# Designing a minibinder against a Csx3 family protein

The target is a CRISPR-associated protein of the Csx3 family.

Target sequence: MTTYKIELEGDVMKVNFGEPAQNDQIVRDVAARLEEMTETGELKGGVLLKINGPASLPVACVLTHKVAHIYGAISVFDPKIGKYVICITHNPAYKVGDLID

Starting binder sequence: SEEEKDEKDKAEYDQIFIMFEYYYDGLDEDEEAEKLKKDFKSIYKDLKKNNRKFSEKEKTKKTKRMREIIEKVKEKLANQ

Modelled complex:
């Protein structure tokens, strides 16, 4: 049973809700899934991660927290702006709030 | 339990609502977009308020309609 779907295609992490559950279960499942992806080598880190898809606030928090230490910067797609917004950065080339494609 | 089922149903409806808002936020406003929003929110509000009154078949039909509206929003957004 998959309560939240995560697929990494290059530097884009595509995310979406799966089987219905309350956020406490989804948060636990996301944490476990990301740990598994790290252990198998599917989630390798890099300069920048682009997260694209819907999430509740608790899910967005656990998602970004789990990947923040293995990427130089984390960005999240904003459909209204039509661009990714830098939310977390350890790289001086990116500032929080920067818009990228 | 019936309370657990009701809570799980409402969690689903809230997830569908988040999905709708995510895509709708990118959509240019026009008459069609306003109709999609109105239709979606009408179904969502009805499910949230009256969930225990609906059969499983009725709930499935209503959530399917909400998901169909989301697909129309996504299609419209892709054509902008």
């Amino acid at each position: 049973m998959t309560t939240y779907k995560i697929e990494l295609e290059g530097d884009v992490m595509k995310v979406n809700f799966g089987e219905p559950a309350q956020n406490d279960q989804i948060v636990r499942d996301v944490a476990a899934r990301l740990e598994e992806m790290t252990e198998t080598g599917e989630l390798k880190g890099g300069v920048l991660l682009k997260i694209n898809g819907p999430a509740s606030l608790p899910v967005a928090c656990v998602l970004t927290h789990k990947v923040a230490h293995i990427y130089g910067a984390i960005s999240v797609f904003d459909p209204k702006i039509g661009k990714y917004v830098i939310c977390i950065t350890h790289n001086p080339a990116y500032k929080v709030g920067d818009l990228i494609d | 339990s019936e309370e657990e089922k009701d809570e799980k149903d409402k969690a689903e409806y809230d997830q569908i609502f988040i999905m709708f808002e995510y895509y709708y936020d990118g959509l240019d406003e026009d008459e069609e977009a306003e109709k999609l929003k109105k239709d979606f929110k009408s179904i969502y509000k009805d499910l949230k308020k009256n969930n225990r009154k609906f059969s499983e078949k009725e709930k499935t039909k209503k959530t399917k309609r909400m998901r169909e509206i989301i697909e129309k929003v996504k299609e419209k957004l892709a054509n902008q």

Every structure and binding outcome described here is predicted, and none has been measured.

## Round 1: Y22R/G26A

The binder's Tyr22, in its first helix, hydrogen-bonds to the target's Asn52 and Gly53 backbone and rests against Gly53, Pro54 and Pro79. A turn further along, binder Gly26 only grazes target Pro79 and Lys80. What does Y22R/G26A do?

Predicted affinity increases, and this design becomes the reference, the best so far, on which new swaps are made and judged. Arg22 keeps the tyrosine's contacts, while Ala26 settles against target Pro79 and Lys80. Elsewhere, binder Glu7 and Ala11 gain contacts with target Gln22 and Ala21 respectively, and binder Gln15 loses a hydrogen bond. Alanine may add packing and steady the helix, but neither swap can be credited alone.

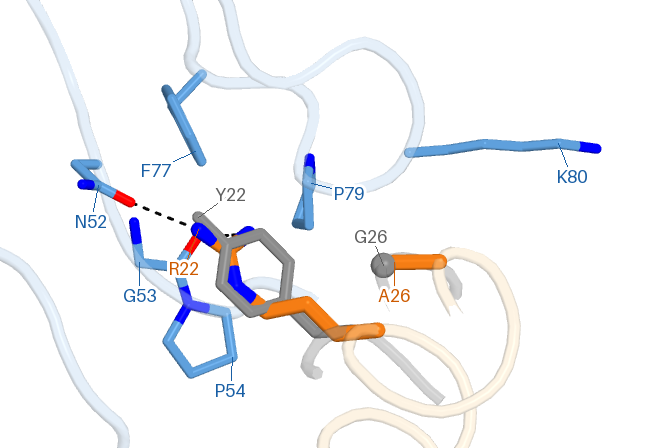
Y22R/G26A, with old side chains in gray, new ones in orange, and target residues including Asn52, Pro54, Pro79 and Lys80 in blue. Each close-up shows one of several predicted models, with close polar atoms joined by dashes; the description keeps to bonds found in a majority of the models.

## Round 2: A11L/D25E

Binder Ala11 touches the target's Ala21, and binder Asp25 just brushes target Lys80. How do the longer side chains of A11L/D25E fare?

The pair is predicted to impair binding and is dropped. Neither residue finds a new partner, and binder Glu7 loses its backbone hydrogen bond to target Gln22. The added bulk may shift the helix, though either swap could be responsible.

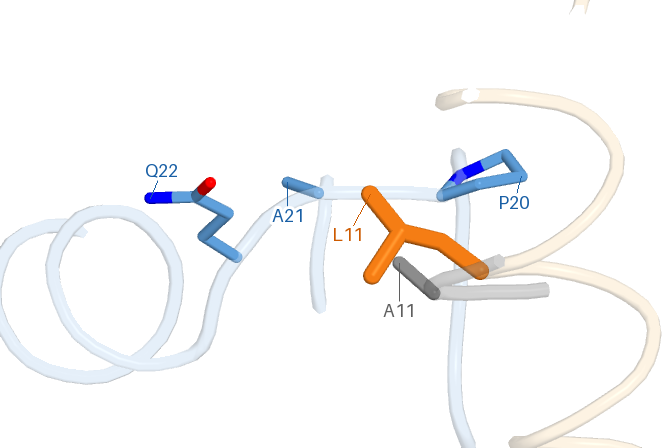
A11L beside target Pro20, Ala21 and Gln22.

## Round 3: K8F

Early in the first helix, binder Lys8 forms a salt bridge with target Glu19 and leans on Pro20. What happens when K8F puts an aromatic ring there?

Predicted affinity decreases sharply, so Lys8 stays. The variant cannot be placed reliably on the target, which leaves its contacts unknown. Phenylalanine cannot form a salt bridge, and this reference may depend on that link.

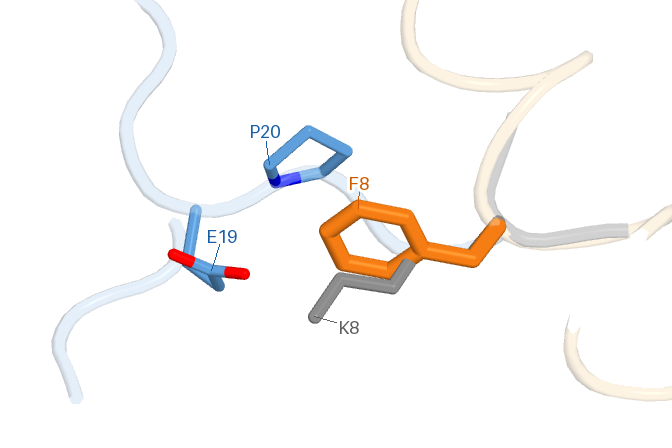
K8F laid onto the earlier design's pose, near target Glu19 and Pro20.

## Round 4: R22K

Binder Arg22 hydrogen-bonds to target Asn52 and the Gly53 backbone while lying against Pro54 and Pro79. What comes of R22K, which keeps the positive charge?

This swap is predicted to impair binding severely and is discarded. No trustworthy bound arrangement emerges. Charge alone seems insufficient, perhaps because lysine lacks the broad, flat end with which arginine covers this surface.

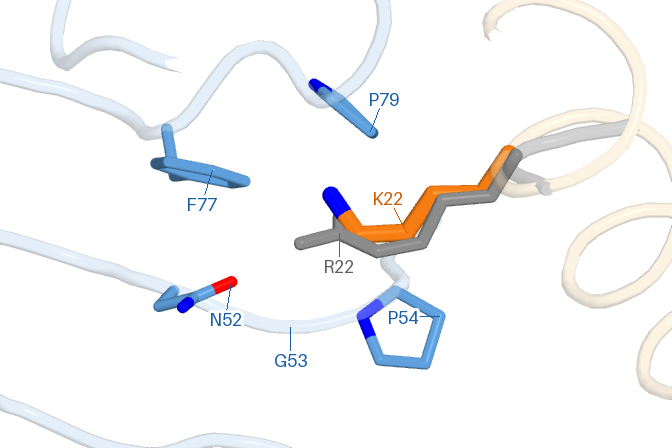
R22K among target Asn52, Gly53, Pro54, Phe77 and Pro79.

## Round 5: R22F

Binder Arg22 thus keeps its hydrogen bonds to target Asn52 and Gly53. How does the design respond to R22F, which offers a flat but nonpolar side chain?

Predicted affinity increases, and Phe22 joins the reference. The ring lies against target Asn52, Gly53, Pro54 and Pro79 without those hydrogen bonds, suggesting that a flat face matters more on this proline-rich patch.

Other contacts shift too. Binder Gln15 regains its hydrogen bond to the target's Ala21 backbone, and binder Asp25 meets target Pro79 and Lys80. Meanwhile, binder Glu7, Lys8 and Ala11 lose contacts with the target loop running from Pro20 to Gln22.

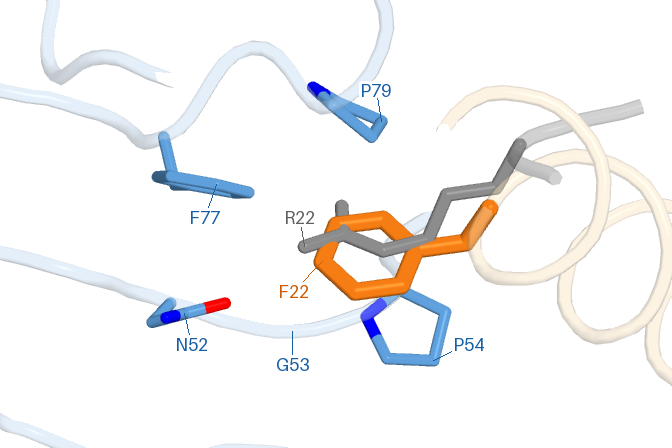
R22F with target Asn52, Gly53, Pro54, Phe77 and Pro79.

## Round 6: D25P/K41D

Binder Asp25 now rests against target Pro79 and Lys80, whereas Lys41, in the binder's second helix, has no lasting contact with the target. What is the effect of D25P/K41D?

Together the swaps decrease predicted affinity, and neither is kept. Pro25 touches target Lys80 but not Pro79, and Asp41 finds no steady partner. Proline may distort the first helix, although the charge reversal could also contribute.

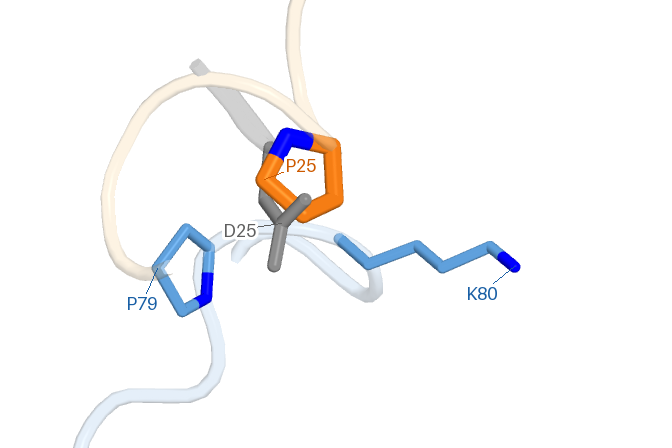
D25P next to target Pro79 and Lys80.

## Round 7: I18V

Binder Ile18 sits against the target's Phe17, on a strand, and Ser56, in a loop. What does removing one carbon with I18V do?

Predicted affinity decreases, so the reference keeps Ile18. Valine still meets target Phe17 but no longer reaches Ser56, which suggests that isoleucine's length is needed to bridge the two.

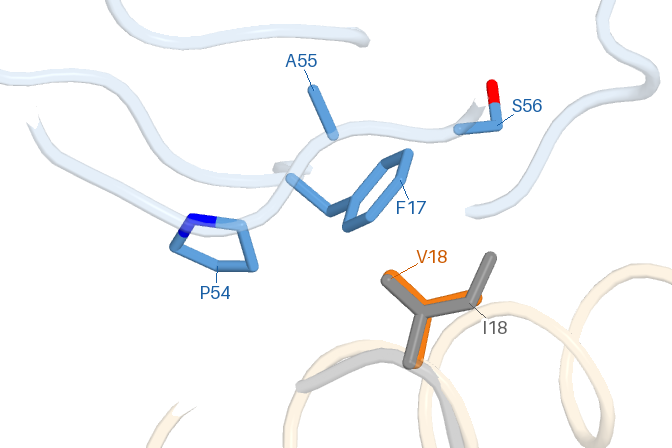
I18V near target Phe17, Pro54, Ala55 and Ser56.

## Round 8: E12F

Binder Glu12 lies against the target's Pro20. How does E12F, which offers that proline an aromatic neighbor, turn out?

It is predicted to impair binding and is set aside. Phe12 touches the same proline and nothing new, so the contacts do not explain the difference.

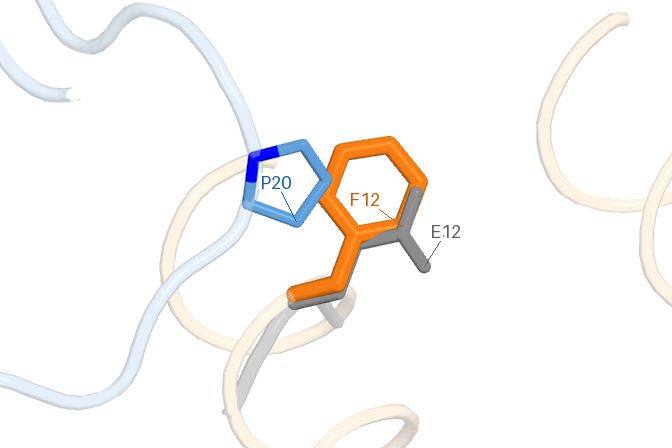
E12F beside target Pro20.

## Round 9: Q15R

The binder's Gln15 touches target Phe17 and hydrogen-bonds to the backbone of Ala21. What follows when Q15R makes this side chain longer and charged?

A large decrease in predicted affinity follows, and Gln15 stays. Yet Arg15 keeps both interactions, reaches target Gln22 and Ile26, and adds a hydrogen bond to Asn23. These contacts do not account for the loss, though fitting a larger side chain here may carry a cost that outweighs them.

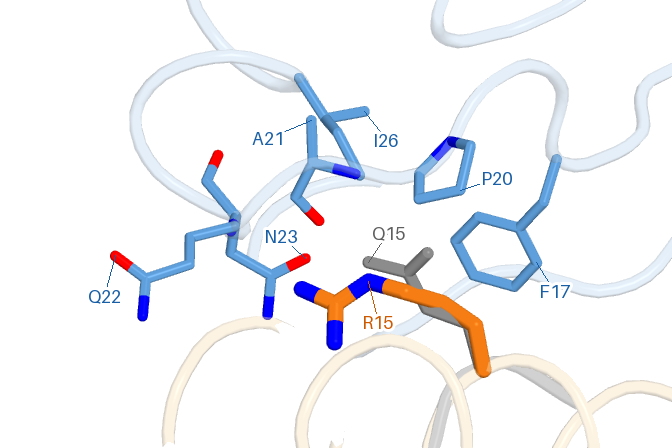
Q15R with target Phe17, Ala21, Gln22, Asn23 and Ile26.

## Round 10: I18F

Binder Ile18 spans target Phe17 and Ser56. What if I18F enlarges it?

The swap is predicted to impair binding greatly and is not kept. Phe18 retains both partners and adds target Ala55, and binder Ala26 gains target Lys80. However, binder Phe22 loses target Asn52, and binder Asp25 loses target Pro79 and Lys80. The ring probably nudges the helix out of position further along.

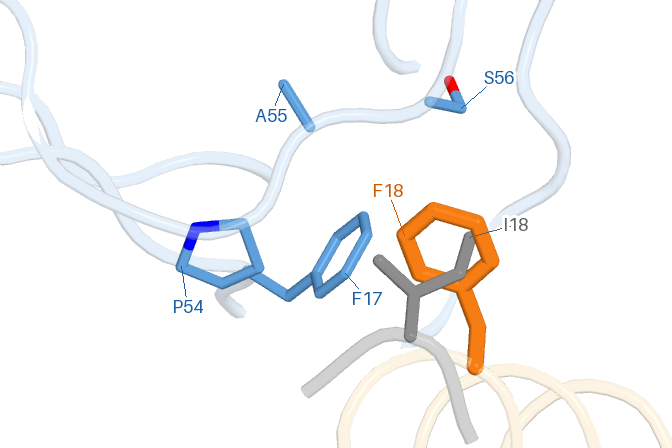
I18F among target Phe17, Pro54, Ala55 and Ser56.

## Round 11: E12K

The only steady target partner of binder Glu12 is Pro20. What does reversing the charge with E12K do?

Predicted affinity decreases, leaving the reference unchanged. Lys12 still touches target Pro20, so again the contacts offer no explanation. Since phenylalanine and lysine both remove a negative charge, that charge may be useful here.

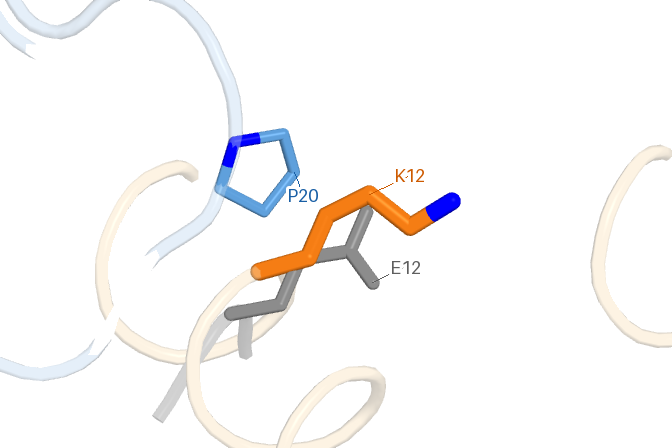
E12K alongside target Pro20.

## Round 12: E12M/D25S

Binder Glu12 meets target Pro20, and binder Asp25 meets target Pro79 and Lys80. How does the design fare when E12M/D25S replaces both acids with neutral residues?

The combination is predicted to impair binding, so both acids stay. Met12 keeps the proline contact, but Ser25 only skims its two neighbors, and binder Phe22 loses target Asn52. Looser packing in that region is a plausible cause, but the two swaps cannot be separated.

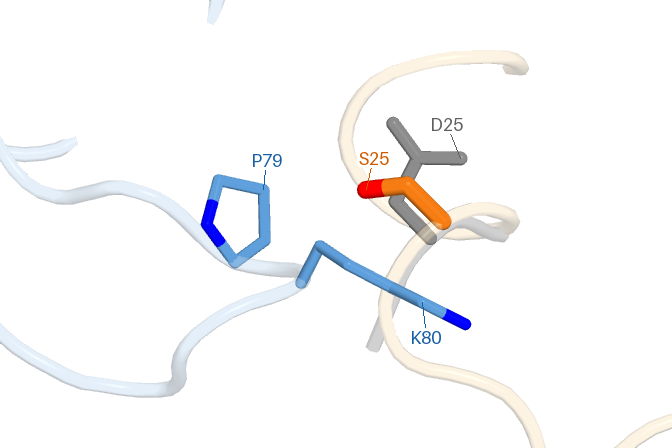
D25S near target Pro79 and Lys80.

## Round 13: D25F

Binder Asp25 places a short, acidic side chain against target Pro79 and Lys80. What does D25F do on its own?

Predicted affinity decreases steeply, and the swap is dropped. Phe25 touches target Lys80 but loses Pro79. A small, negative side chain probably suits this spot beside a lysine better than a bulky ring does.

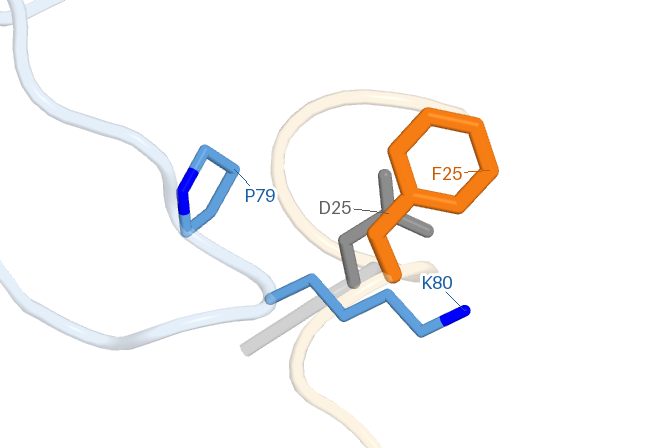
D25F beside target Pro79 and Lys80.

## Round 14: F22G

Binder Phe22 covers target Asn52, Gly53, Pro54 and Pro79. What happens when F22G removes its side chain?

The change is predicted to impair binding severely, and Phe22 remains. The variant has no dependable placement on the target. The ring likely anchors the interface, and glycine's flexibility may also loosen the helix.

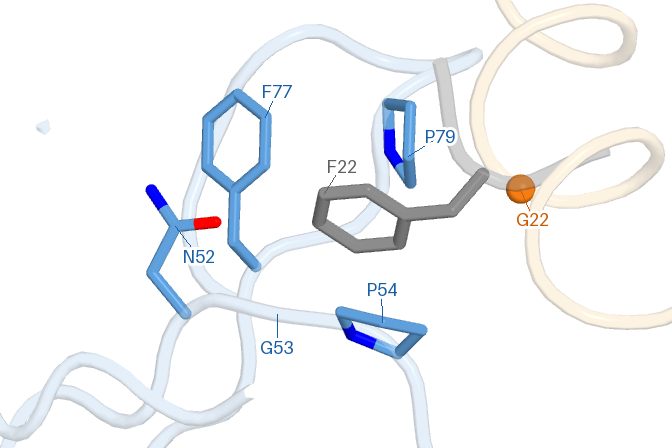
F22G with target Asn52, Gly53, Pro54, Phe77 and Pro79.

## Round 15: K8F

In the present reference, binder Lys8 makes no persistent contact with the target. What does K8F do in this setting?

This time it is predicted to improve binding, and Phe8 enters the reference. The ring rests on target Pro20 and Ala21. The references for round 3 and this round differ only at binder position 22, so that residue changes the effect of K8F. With Phe22 in place, Lys8 apparently has no salt bridge left to lose, and the ring can add packing at little cost.

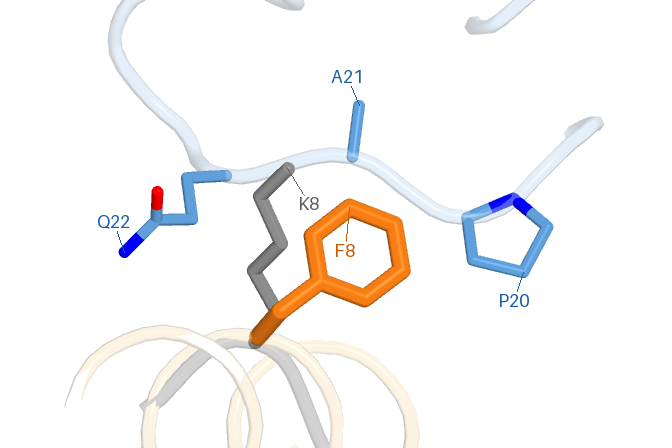
K8F next to target Pro20, Ala21 and Gln22.

## Round 16: Q15W

Binder Gln15 still touches target Phe17 and hydrogen-bonds to the Ala21 backbone. How does Q15W, with its double ring, compare?

Predicted affinity decreases greatly, so Gln15 is retained. Trp15 preserves both interactions and also reaches target Asn23, Ile26 and Ser56. As with arginine, the extra contacts leave the loss unexplained, but both results hint that this site poorly accommodates side chains larger than glutamine.

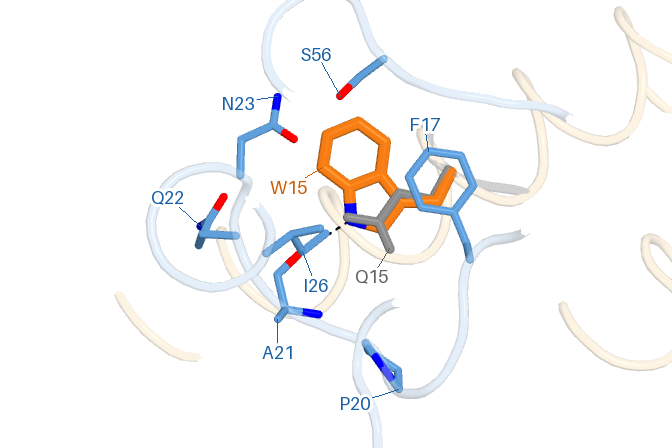
Q15W among target Phe17, Ala21, Asn23, Ile26 and Ser56.

## Round 17: F8W

Binder Phe8 lies on target Pro20 and Ala21. What comes of widening the ring with F8W?

The swap is predicted to impair binding, and Phe8 stays. Trp8 keeps both partners and adds target Gln22, so no lost contact explains the result. The smaller ring may simply fit this loop better.

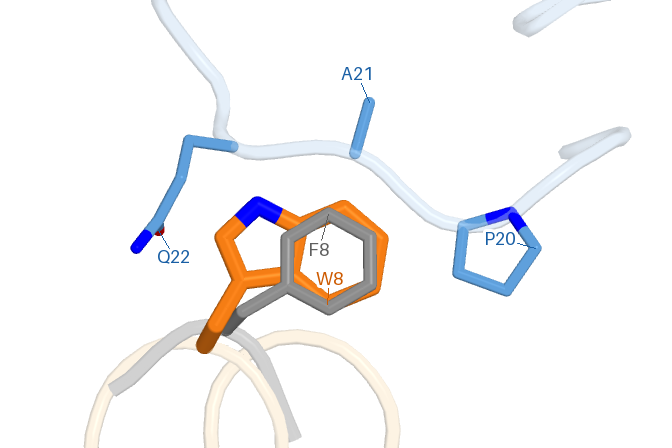
F8W beside target Pro20, Ala21 and Gln22.

## The final design and what the target wants

The best design overall is the one from round 15: SEEEKDEFDKAEYDQIFIMFEFYYDALDEDEEAEKLKKDFKSIYKDLKKNNRKFSEKEKTKKTKRMREIIEKVKEKLANQ

It differs from the start by K8F/Y22F/G26A, which together greatly increase predicted affinity. Its interface is modelled with confidence and runs along the first helix. In this model, binder Phe22 also touches target Phe77, binder Ala11 meets target Gln22, and binder Tyr23 hydrogen-bonds to target Asn16.

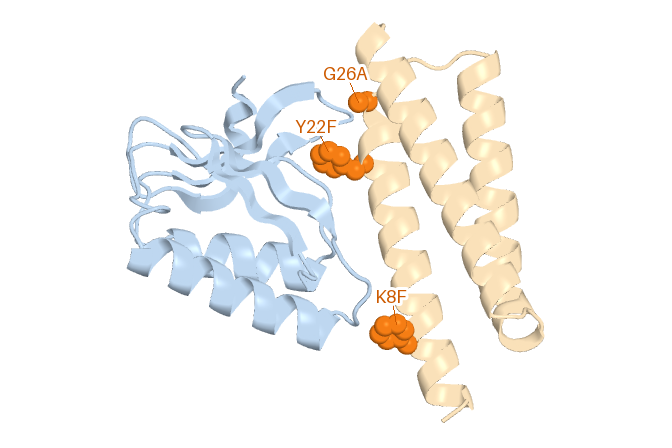
The whole final complex, with the target in pale blue, the binder in pale orange, and side chains that differ from the start as orange spheres.

The predictions favor a binder helix with two well-separated phenylalanines. Position 22 needs a broad, flat side chain over target Gly53, Pro54 and Pro79, with phenylalanine preferred to arginine, and lysine and glycine strongly disfavored. Position 8 favors phenylalanine over tryptophan against target Pro20 and Ala21, but its advantage over lysine appears only once Phe22 is present.

Between the rings, the predictions favor moderate size around target Phe17. Binder Gln15 supplies a hydrogen bond to the target backbone, and binder Ile18 reaches target Ser56 without disturbing its neighbors. Binder Met19, never varied, touches target Phe17 and Pro54. The acids Glu12 and Asp25 are best kept in the binder, and its Ala26 sits against target Pro79, although that swap was never tested alone.

The predictions argue against arginine or tryptophan at binder position 15, valine at 18, and phenylalanine at 12, 18 or 25. On this target, a side chain that touches more residues often brings lower predicted affinity.